Reading side-chain replacements in a minibinder for a SnoaL-like protein

A phenylalanine closes the chain of the target, a bacterial SnoaL-like domain-containing protein, and hydrophobic side chains from the strands and helices of a 77-residue minibinder gather around it. All structures and binding effects described here are computed predictions, and none has been measured.

Target sequence: MSDSATEITNLIYTYAQLLDGGDLDGVARLFEHGRICGVQDGPPETVFAGSARVREMYDMATRIYEDGTPKTKHNTTNVQLYIDEVAGTARSTSYYCVTQATPELPLQVIVTGHYQDTFHRVDGAWCFDSRTMFVDQVGDVSRHLKF

Starting binder: SPPLSVIIADGLLTATQGENKIIIDKDGNVKELILNGVEIPTEGMIFADAKKYARELGDESPKRFFKEIKEYFLNYI

Here is the predicted structure of the unmutated complex.
């Protein structure tokens, strides 16, 4: 059995593991009951709600190499988590630091940023409600993004 | 500055900003390119080619267009 903090923390880390493993279907399923927001309080076209829309977004943006992965490690740190057990809602903030190594790119940090996340219980299980992503420092993302 | 609009649907990305437009497929192939209202031939063009074309034009509007497209996708890393 896991308490709520453990379950939610596992969701946060599972996102990174699935993405770095190239399991874009798995990433999309994490948001079956939620959304990814590229801009805080942004217009509807910046919000990808549900698994199908999240899958389409990552399919468009993320470069997948011959081994089936993006060759990245998303390192999530500084997690602060606030849970309302009665309401069945939670929120967190965290940092991310993405490293990458490819034949053309020596191992390096390509981007840093932070997440603002919300969570809700659906049928007794914690799920992402939203993930809003913020970019703080940018290195060489040319081998990770298709753009 | 006109706002950037990015729409992802049916395996295509459509971005518009003022008189600039680009349509790109999942493999990065450019299906349509309009810069400063002028349609540019796109046969064999990938996104990097379109970005280079905009940079070589030297106009601020197409350069900002491509800069903002990149910034849009940075938010989904």
């Amino acid at each position: 059995m896991s308490d709520s903090a453990t379950e939610i923390t596992n969701l946060i880390y599972t996102y990174a593991q699935l993405l770095d493993g190239g399991d874009l279907d798995g990433v999309a399923r994490l948001f079956e009951h939620g959304r990814i927001c590229g801009v805080q309080d942004g217009p509807p076209e910046t919000v990808f709600a549900g698994s199908a829309r999240v899958r389409e977004m990552y399919d468009m943006a993320t470069r997948i190499y011959e081994d089936g992965t993006p060759k990245t490690k998303h390192n999530t740190t500084n997690v602060q988590l606030y849970i309302d057990e009665v309401a069945g809602t939670a929120r967190s903030t965290s940092y991310y630091c993405v490293t990458q190594a490819t034949p053309e790119l020596p191992l390096q940090v390509i981007v840093t940023g932070h997440y603002q996340d919300t969570f809700h219980r659906v049928d007794g299980a914690w799920c992402f409600d939203s993930r809003t992503m913020f970019v703080d420092q940018v290195g060489d993302v040319s081998r990770h993004l298709k753009f | 500055s006109p706002p950037l609009s990015v729409i992802i649907a049916d395996g295509l990305l459509t971005a518009t900003q003022g008189e600039n437009k680009i349509i790109i497929d999942k493999d990065g192939n450019v299906k349509e390119l309009i810069l400063n209202g002028v349609e540019i031939p796109t046969e064999g063009m990938i996104f990097a080619d379109a970005k280079k074309y905009a940079r070589e034009l030297g106009d601020e509007s197409p350069k900002r267009f491509f800069k903002e497209i990149k910034e849009y996708f940075l938010n989904y890393i």

Each design is made from the working design, the best so far, and compared with it. Target residues are always labelled as such, and all others belong to the binder.

1. What does L74T do in the second helix? Result: The predicted effect is positive. Leucine lies against target V138, V141 and L145, whereas threonine meets target V135. I77 gains contact with target V98 and V141, and I8 with target M57, although N75 loses its hydrogen bond to the backbone of target G38. The smaller residue may let the binder's tail settle against this hydrophobic surface. L74T is kept.

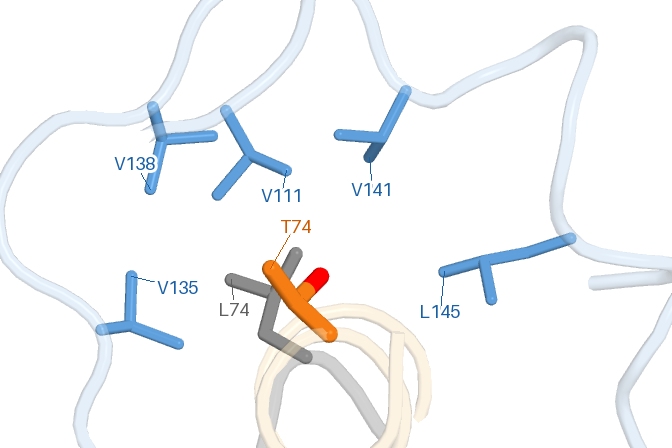
L74T beside target V135, V138, V141 and L145, with the old side chain gray, the new one orange and target residues blue. Dashes in these pictures mark polar contacts in a single prediction; the text follows the consensus of the predictions, so the two can differ.

2. How does L13W+F73A, in the second strand and second helix, fare? Result: The pair is predicted to be deleterious and is dropped. Tryptophan keeps leucine's partners, target M60 and F147. Alanine retains target L145 but gives up target A61 and F147, while I8 leaves target M57 and Y72 loses its hydrogen bond to target E45. A gap left by the ring is a plausible cause, though neither replacement is tested alone.

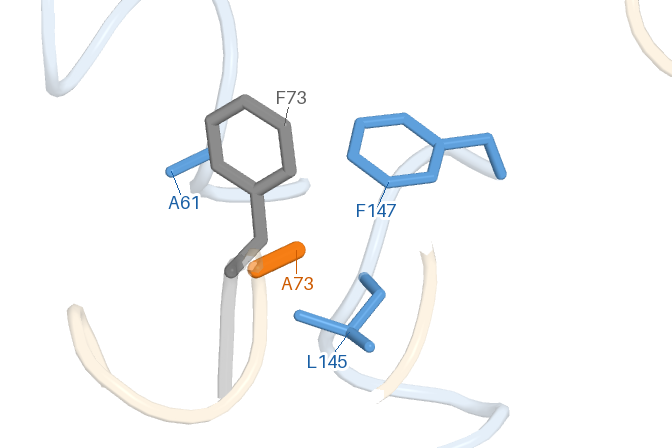
F73A with target A61, L145 and F147.

3. What follows from L12F+T74S, in the same strand and helix? Result: The predicted effect is strongly negative, so the working design stands. Position 12 only grazes target M60 with either side chain. Serine loosens threonine's contact with target V135, and I77 loses a backbone hydrogen bond to target H74, although N75 regains its bond to target G38. Threonine's methyl group may help seat the helix, but L12F could share the blame.

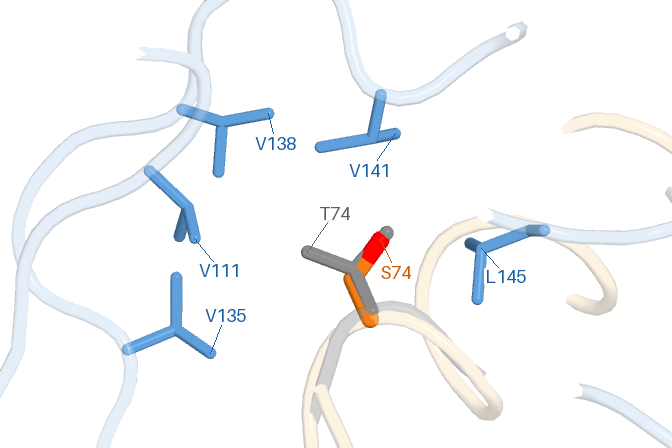
T74S among target V135, V141 and L145.

4. Does K70R, in the second helix, make a difference? Result: It is predicted to be beneficial. Lysine merely brushes target V141 and L145. Arginine rests against target V141 and S142 and hydrogen-bonds to the backbone of target F147, which I69 now also contacts. Both side chains are positive, so arginine's longer reach and broad hydrogen-bonding group probably matter more than charge alone. K70R joins the working design.

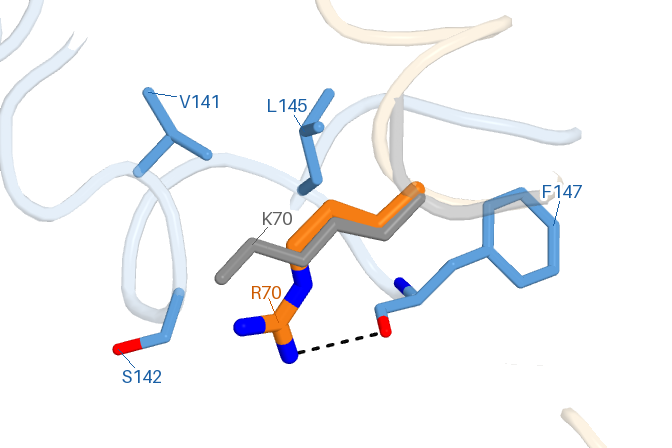
K70R with target V141, S142, L145 and F147.

5. What happens with D10Y+I69M, in a loop and the second helix? Result: This design is predicted to be strongly deleterious and is set aside. The backbone hydrogen bond from D10 to target E56 gives way to a glancing contact. Methionine fails to keep isoleucine's hold on target F147, and K51 loses a hydrogen bond to that residue's backbone. Separate parts of the interface change together, so the cost cannot be assigned to either replacement.

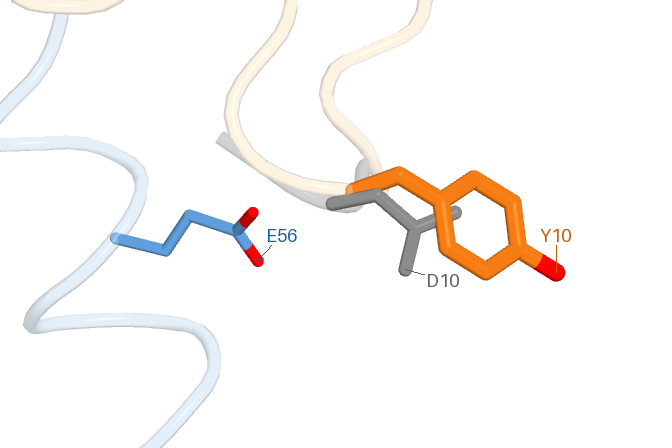
D10Y next to target E56.

6. How does the binder respond to G28E+F47Y, in a loop and the first helix? Result: The predicted effect is positive, and both are carried forward. Where glycine has no stable partner, glutamate forms a salt bridge with target R63 and leans on target K146. Either ring at 47 meets target F147, while K51 loses its hydrogen bond and I69 its packing there. An acid beside basic target residues is the likelier source of the gain, but its contribution is not isolated.

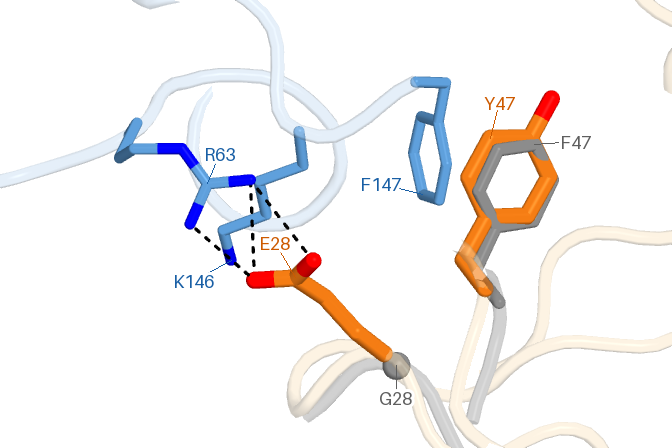
G28E+F47Y with target R63, K146 and F147.

7. What is the effect of K51V in the first helix? Result: It is predicted to be neutral and is not adopted. Lysine now only skims target F147, and valine makes no lasting contact, so there seems to be little to lose.

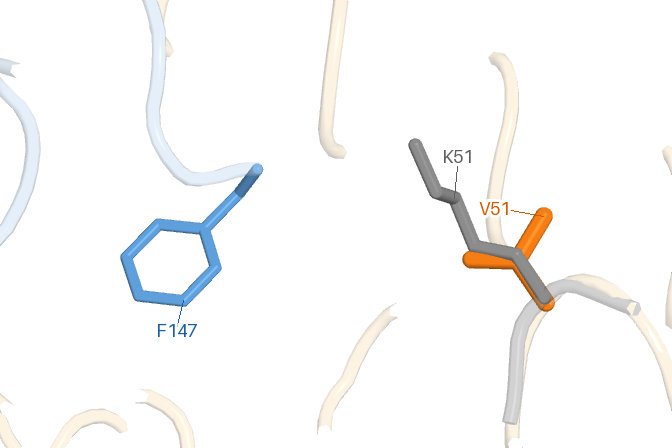
K51V near target F147.

8. What does R70Y do in the second helix? Result: The predicted effect is strongly negative, and arginine stays. Tyrosine still lies against target V141 and S142 and even hydrogen-bonds to their backbones, but it loses both the packing and the hydrogen bond with target F147. New bonds nearby apparently cannot make up for arginine's link to the end of the target chain.

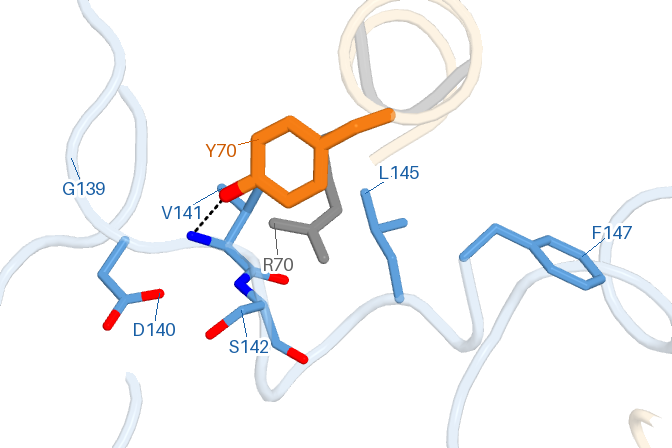
R70Y with target V141, S142, L145 and F147.

9. How does R70Q+Y72M, within that same helix, compare? Result: The pair is predicted to be deleterious and is discarded. Glutamine preserves contact with target V141 and F147, including the hydrogen bond, but lets go of target S142. Methionine cannot make tyrosine's hydrogen bond to the backbone of target E45, and I7 also parts from that residue. The missing charge at 70, the missing tyrosine at 72, or both could be responsible.

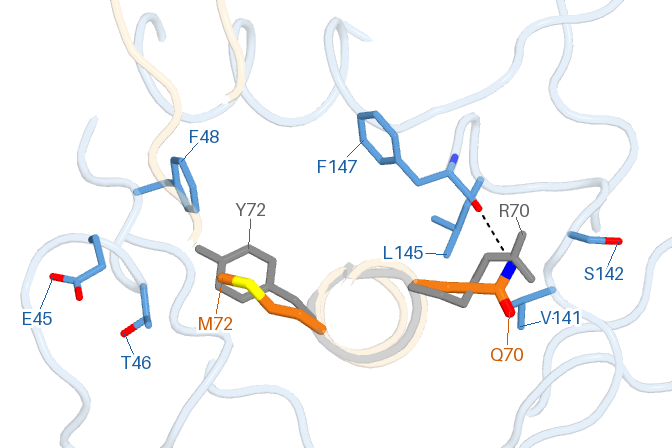
R70Q+Y72M with target E45, V141, S142 and F147.

10. Does I7F, in the first strand, change the picture? Result: The predicted effect is negligible, and isoleucine remains. Its contact with target E45 disappears with phenylalanine, while I69 returns to target F147. These shifts may offset each other, or a hydrophobic contact with glutamate may simply be worth little.

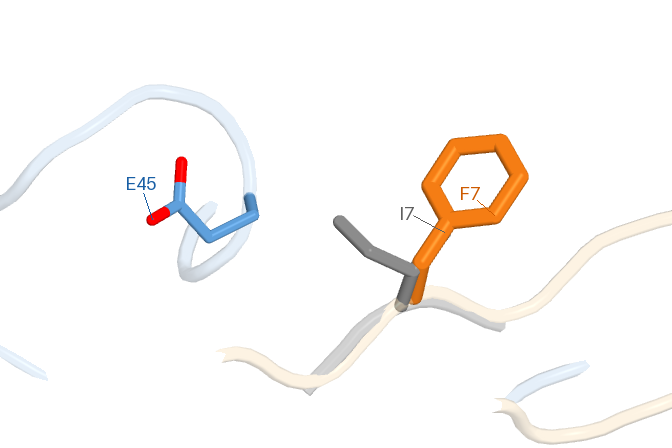
I7F near target E45.

11. What comes of K51L in the first helix? Result: Leucine is predicted to be neutral, so the working design keeps lysine. Like valine, it gives up the faint contact with target F147 and finds no other partner, suggesting that this position is peripheral.

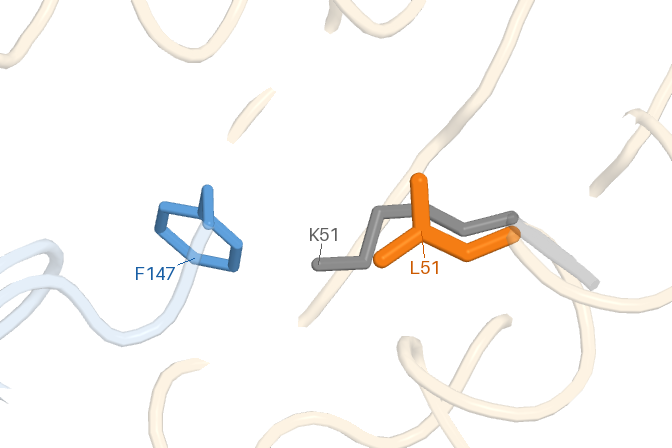
K51L near target F147.

12. What happens when R70A shortens this second-helix side chain? Result: The predicted effect is negative, and R70 is retained. Arginine's packing against target V141, S142 and F147 and its hydrogen bond give way to light contact with target L145 and F147. I7 also leaves target E45. Alanine seems too short to do arginine's job, yet it costs less than tyrosine, perhaps because an ill-fitting ring adds a penalty of its own.

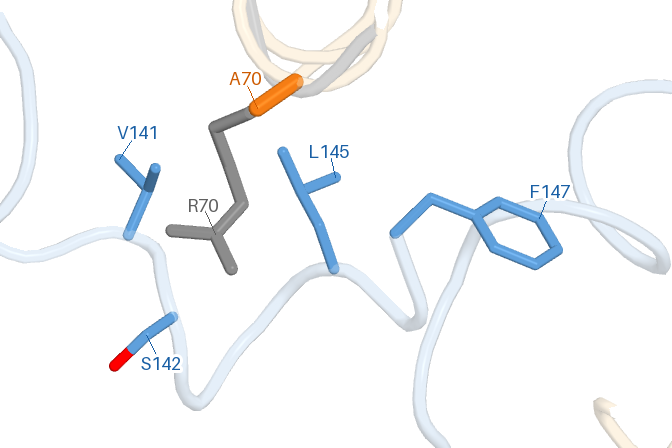
R70A with target V141, S142, L145 and F147.

13. How does V6L+F73M, in the first strand and second helix, fare? Result: The combination is predicted to be beneficial and becomes the working design. Position 6 hardly reaches target E45 either way. Methionine keeps phenylalanine's partners, target A61, L145 and F147, and adds target M60. Elsewhere K26 gains target D59, and E28 and I69 gain target F147, while I7, I8 and I77 lose target E45, M57 and V98, respectively. A flexible side chain may fit this hydrophobic patch better than a rigid ring, though both replacements arrive together.

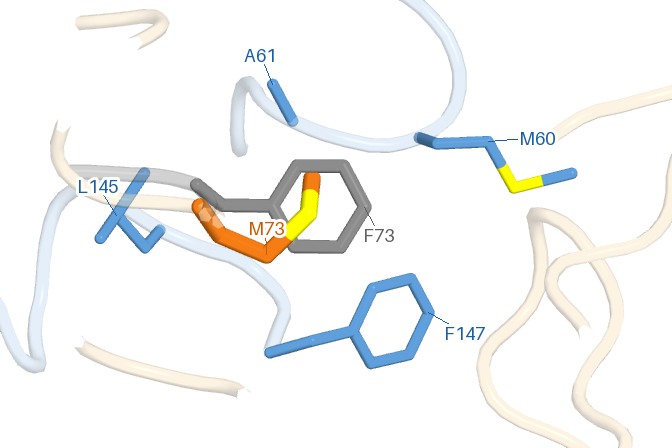
F73M among target M60, A61, L145 and F147.

14. What does Y72H bring to the second helix? Result: It is predicted to be neutral and is left out. Tyrosine at this stage rests on target T46, which histidine only brushes. I7 recovers target E45 and I77 recovers target V98, possibly compensating for the smaller ring.

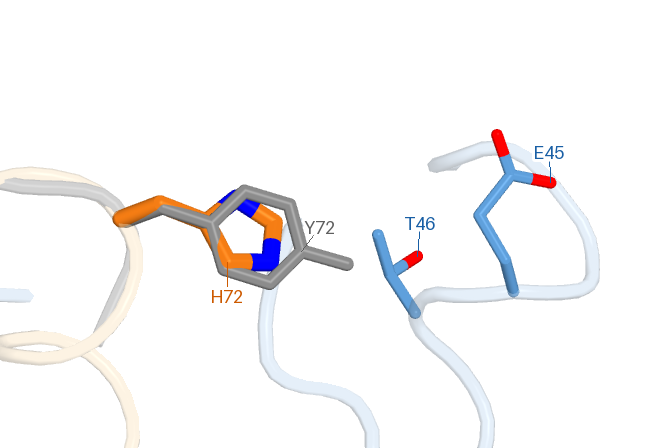
Y72H beside target E45 and T46.

15. Does I24S matter in the third strand? Result: Predicted binding is essentially unchanged, and I24 stays. Serine contacts target F147 as isoleucine does. With other binder side chains surrounding that residue, hydrophobic bulk at 24 appears dispensable.

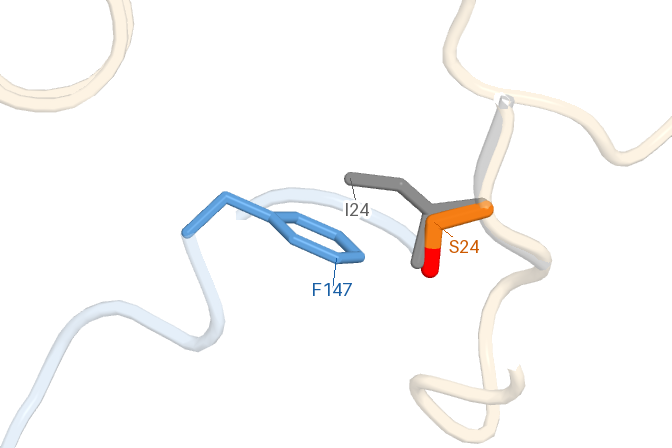
I24S beside target F147.

16. What follows from R70W+Y76T in the second helix? Result: The predicted effect is strongly negative, and neither is kept. Tryptophan contacts target V138, V141 and F147 without arginine's hydrogen bond. Y76 spans target I36, G38, F48 and M57 and bonds to the backbone of target T46, whereas threonine meets target M57, Y58 and A61. I8 loses target F48, and D10 and G11 lose their backbone bonds to target E56. Despite new contacts, including a salt bridge from K26 to target D59, the binder seems to shift into a poorer fit, which either replacement could cause.

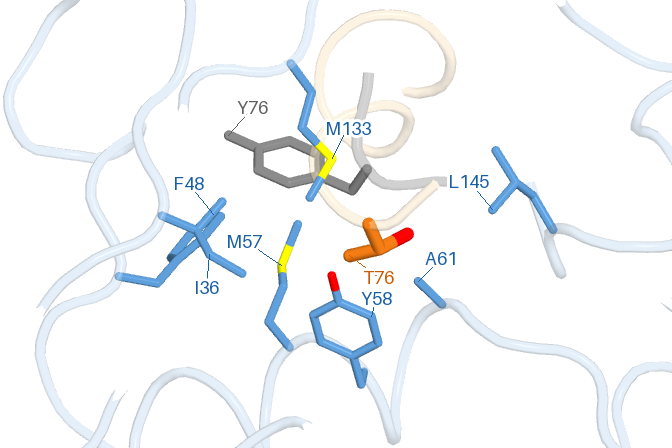
Y76T with target I36, F48, M57, Y58 and A61.

17. What does the loop replacement D10F do? Result: It is predicted to be strongly deleterious and is not taken up. D10 makes a backbone hydrogen bond to target E56, but the variant cannot be placed reliably on the target, so its contacts are unknown. Together with the design containing D10Y, this suggests that the loop accommodates aromatic rings poorly, perhaps because aspartate helps shape the turn.

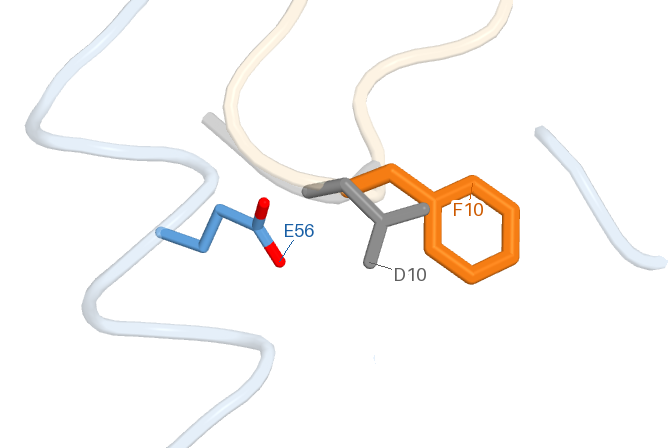
D10F, overlaid on the working design's pose, near target E56.

18. How does L6S, in the first strand, compare? Result: The replacement is predicted to be neutral, and leucine remains. Both side chains only skim target E45, and there is no evident cost when I69 leaves target F147 and Y72 leaves target T46. This tolerance hints that F73M drives the gain in design 13, without proving it.

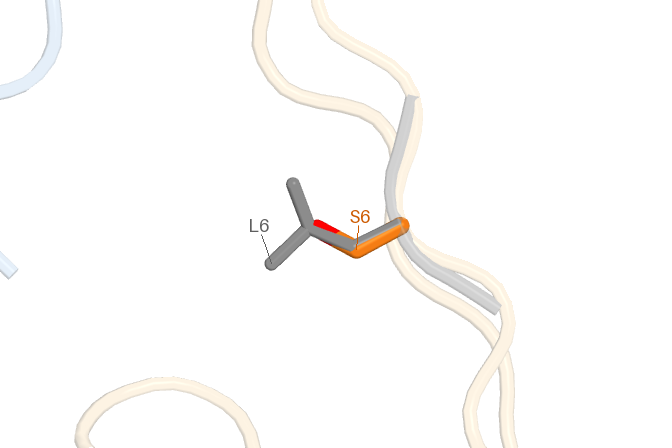
L6S, with no target residue near enough to be drawn.

The best design overall is design 13, which carries V6L+G28E+F47Y+K70R+F73M+L74T. It is predicted to bind far better than the starting binder, and its interface is modelled with confidence.

Final binder: SPPLSLIIADGLLTATQGENKIIIDKDENVKELILNGVEIPTEGMIYADAKKYARELGDESPKRFFKEIREYMTNYI

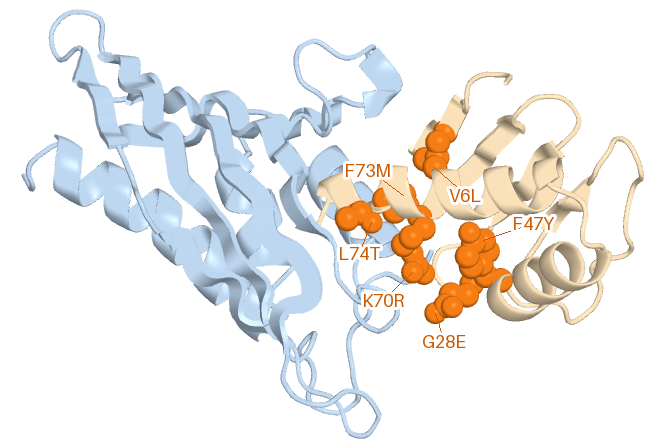
The final complex, with the target pale blue, the binder pale orange and side chains that differ from the start as orange spheres.

The predictions favor a binder that surrounds target F147, here with L13, I24, E28, Y47, I69, R70 and M73. The clearest preferences are arginine at 70, which reaches that target residue's backbone, and threonine rather than leucine at 74, beside target V135. Paired replacements also support a flexible hydrophobic side chain at 73, an acid at 28 facing target R63, and tyrosine at 76 across target I36, F48 and M57. Aspartate is favored at 10, where the loop backbone bonds to target E56. I8 and I77 supply further hydrophobic packing, though neither is varied.

Positions 6, 7, 24, 51 and 72 accept the single replacements tried with little predicted change. The predictions argue against aromatic rings at 10 or 70 and against alanine at 70. Less certainly, since the evidence comes from pairs, they also disfavor glutamine at 70 and trimming 73 to alanine, 74 to serine or 76 to threonine.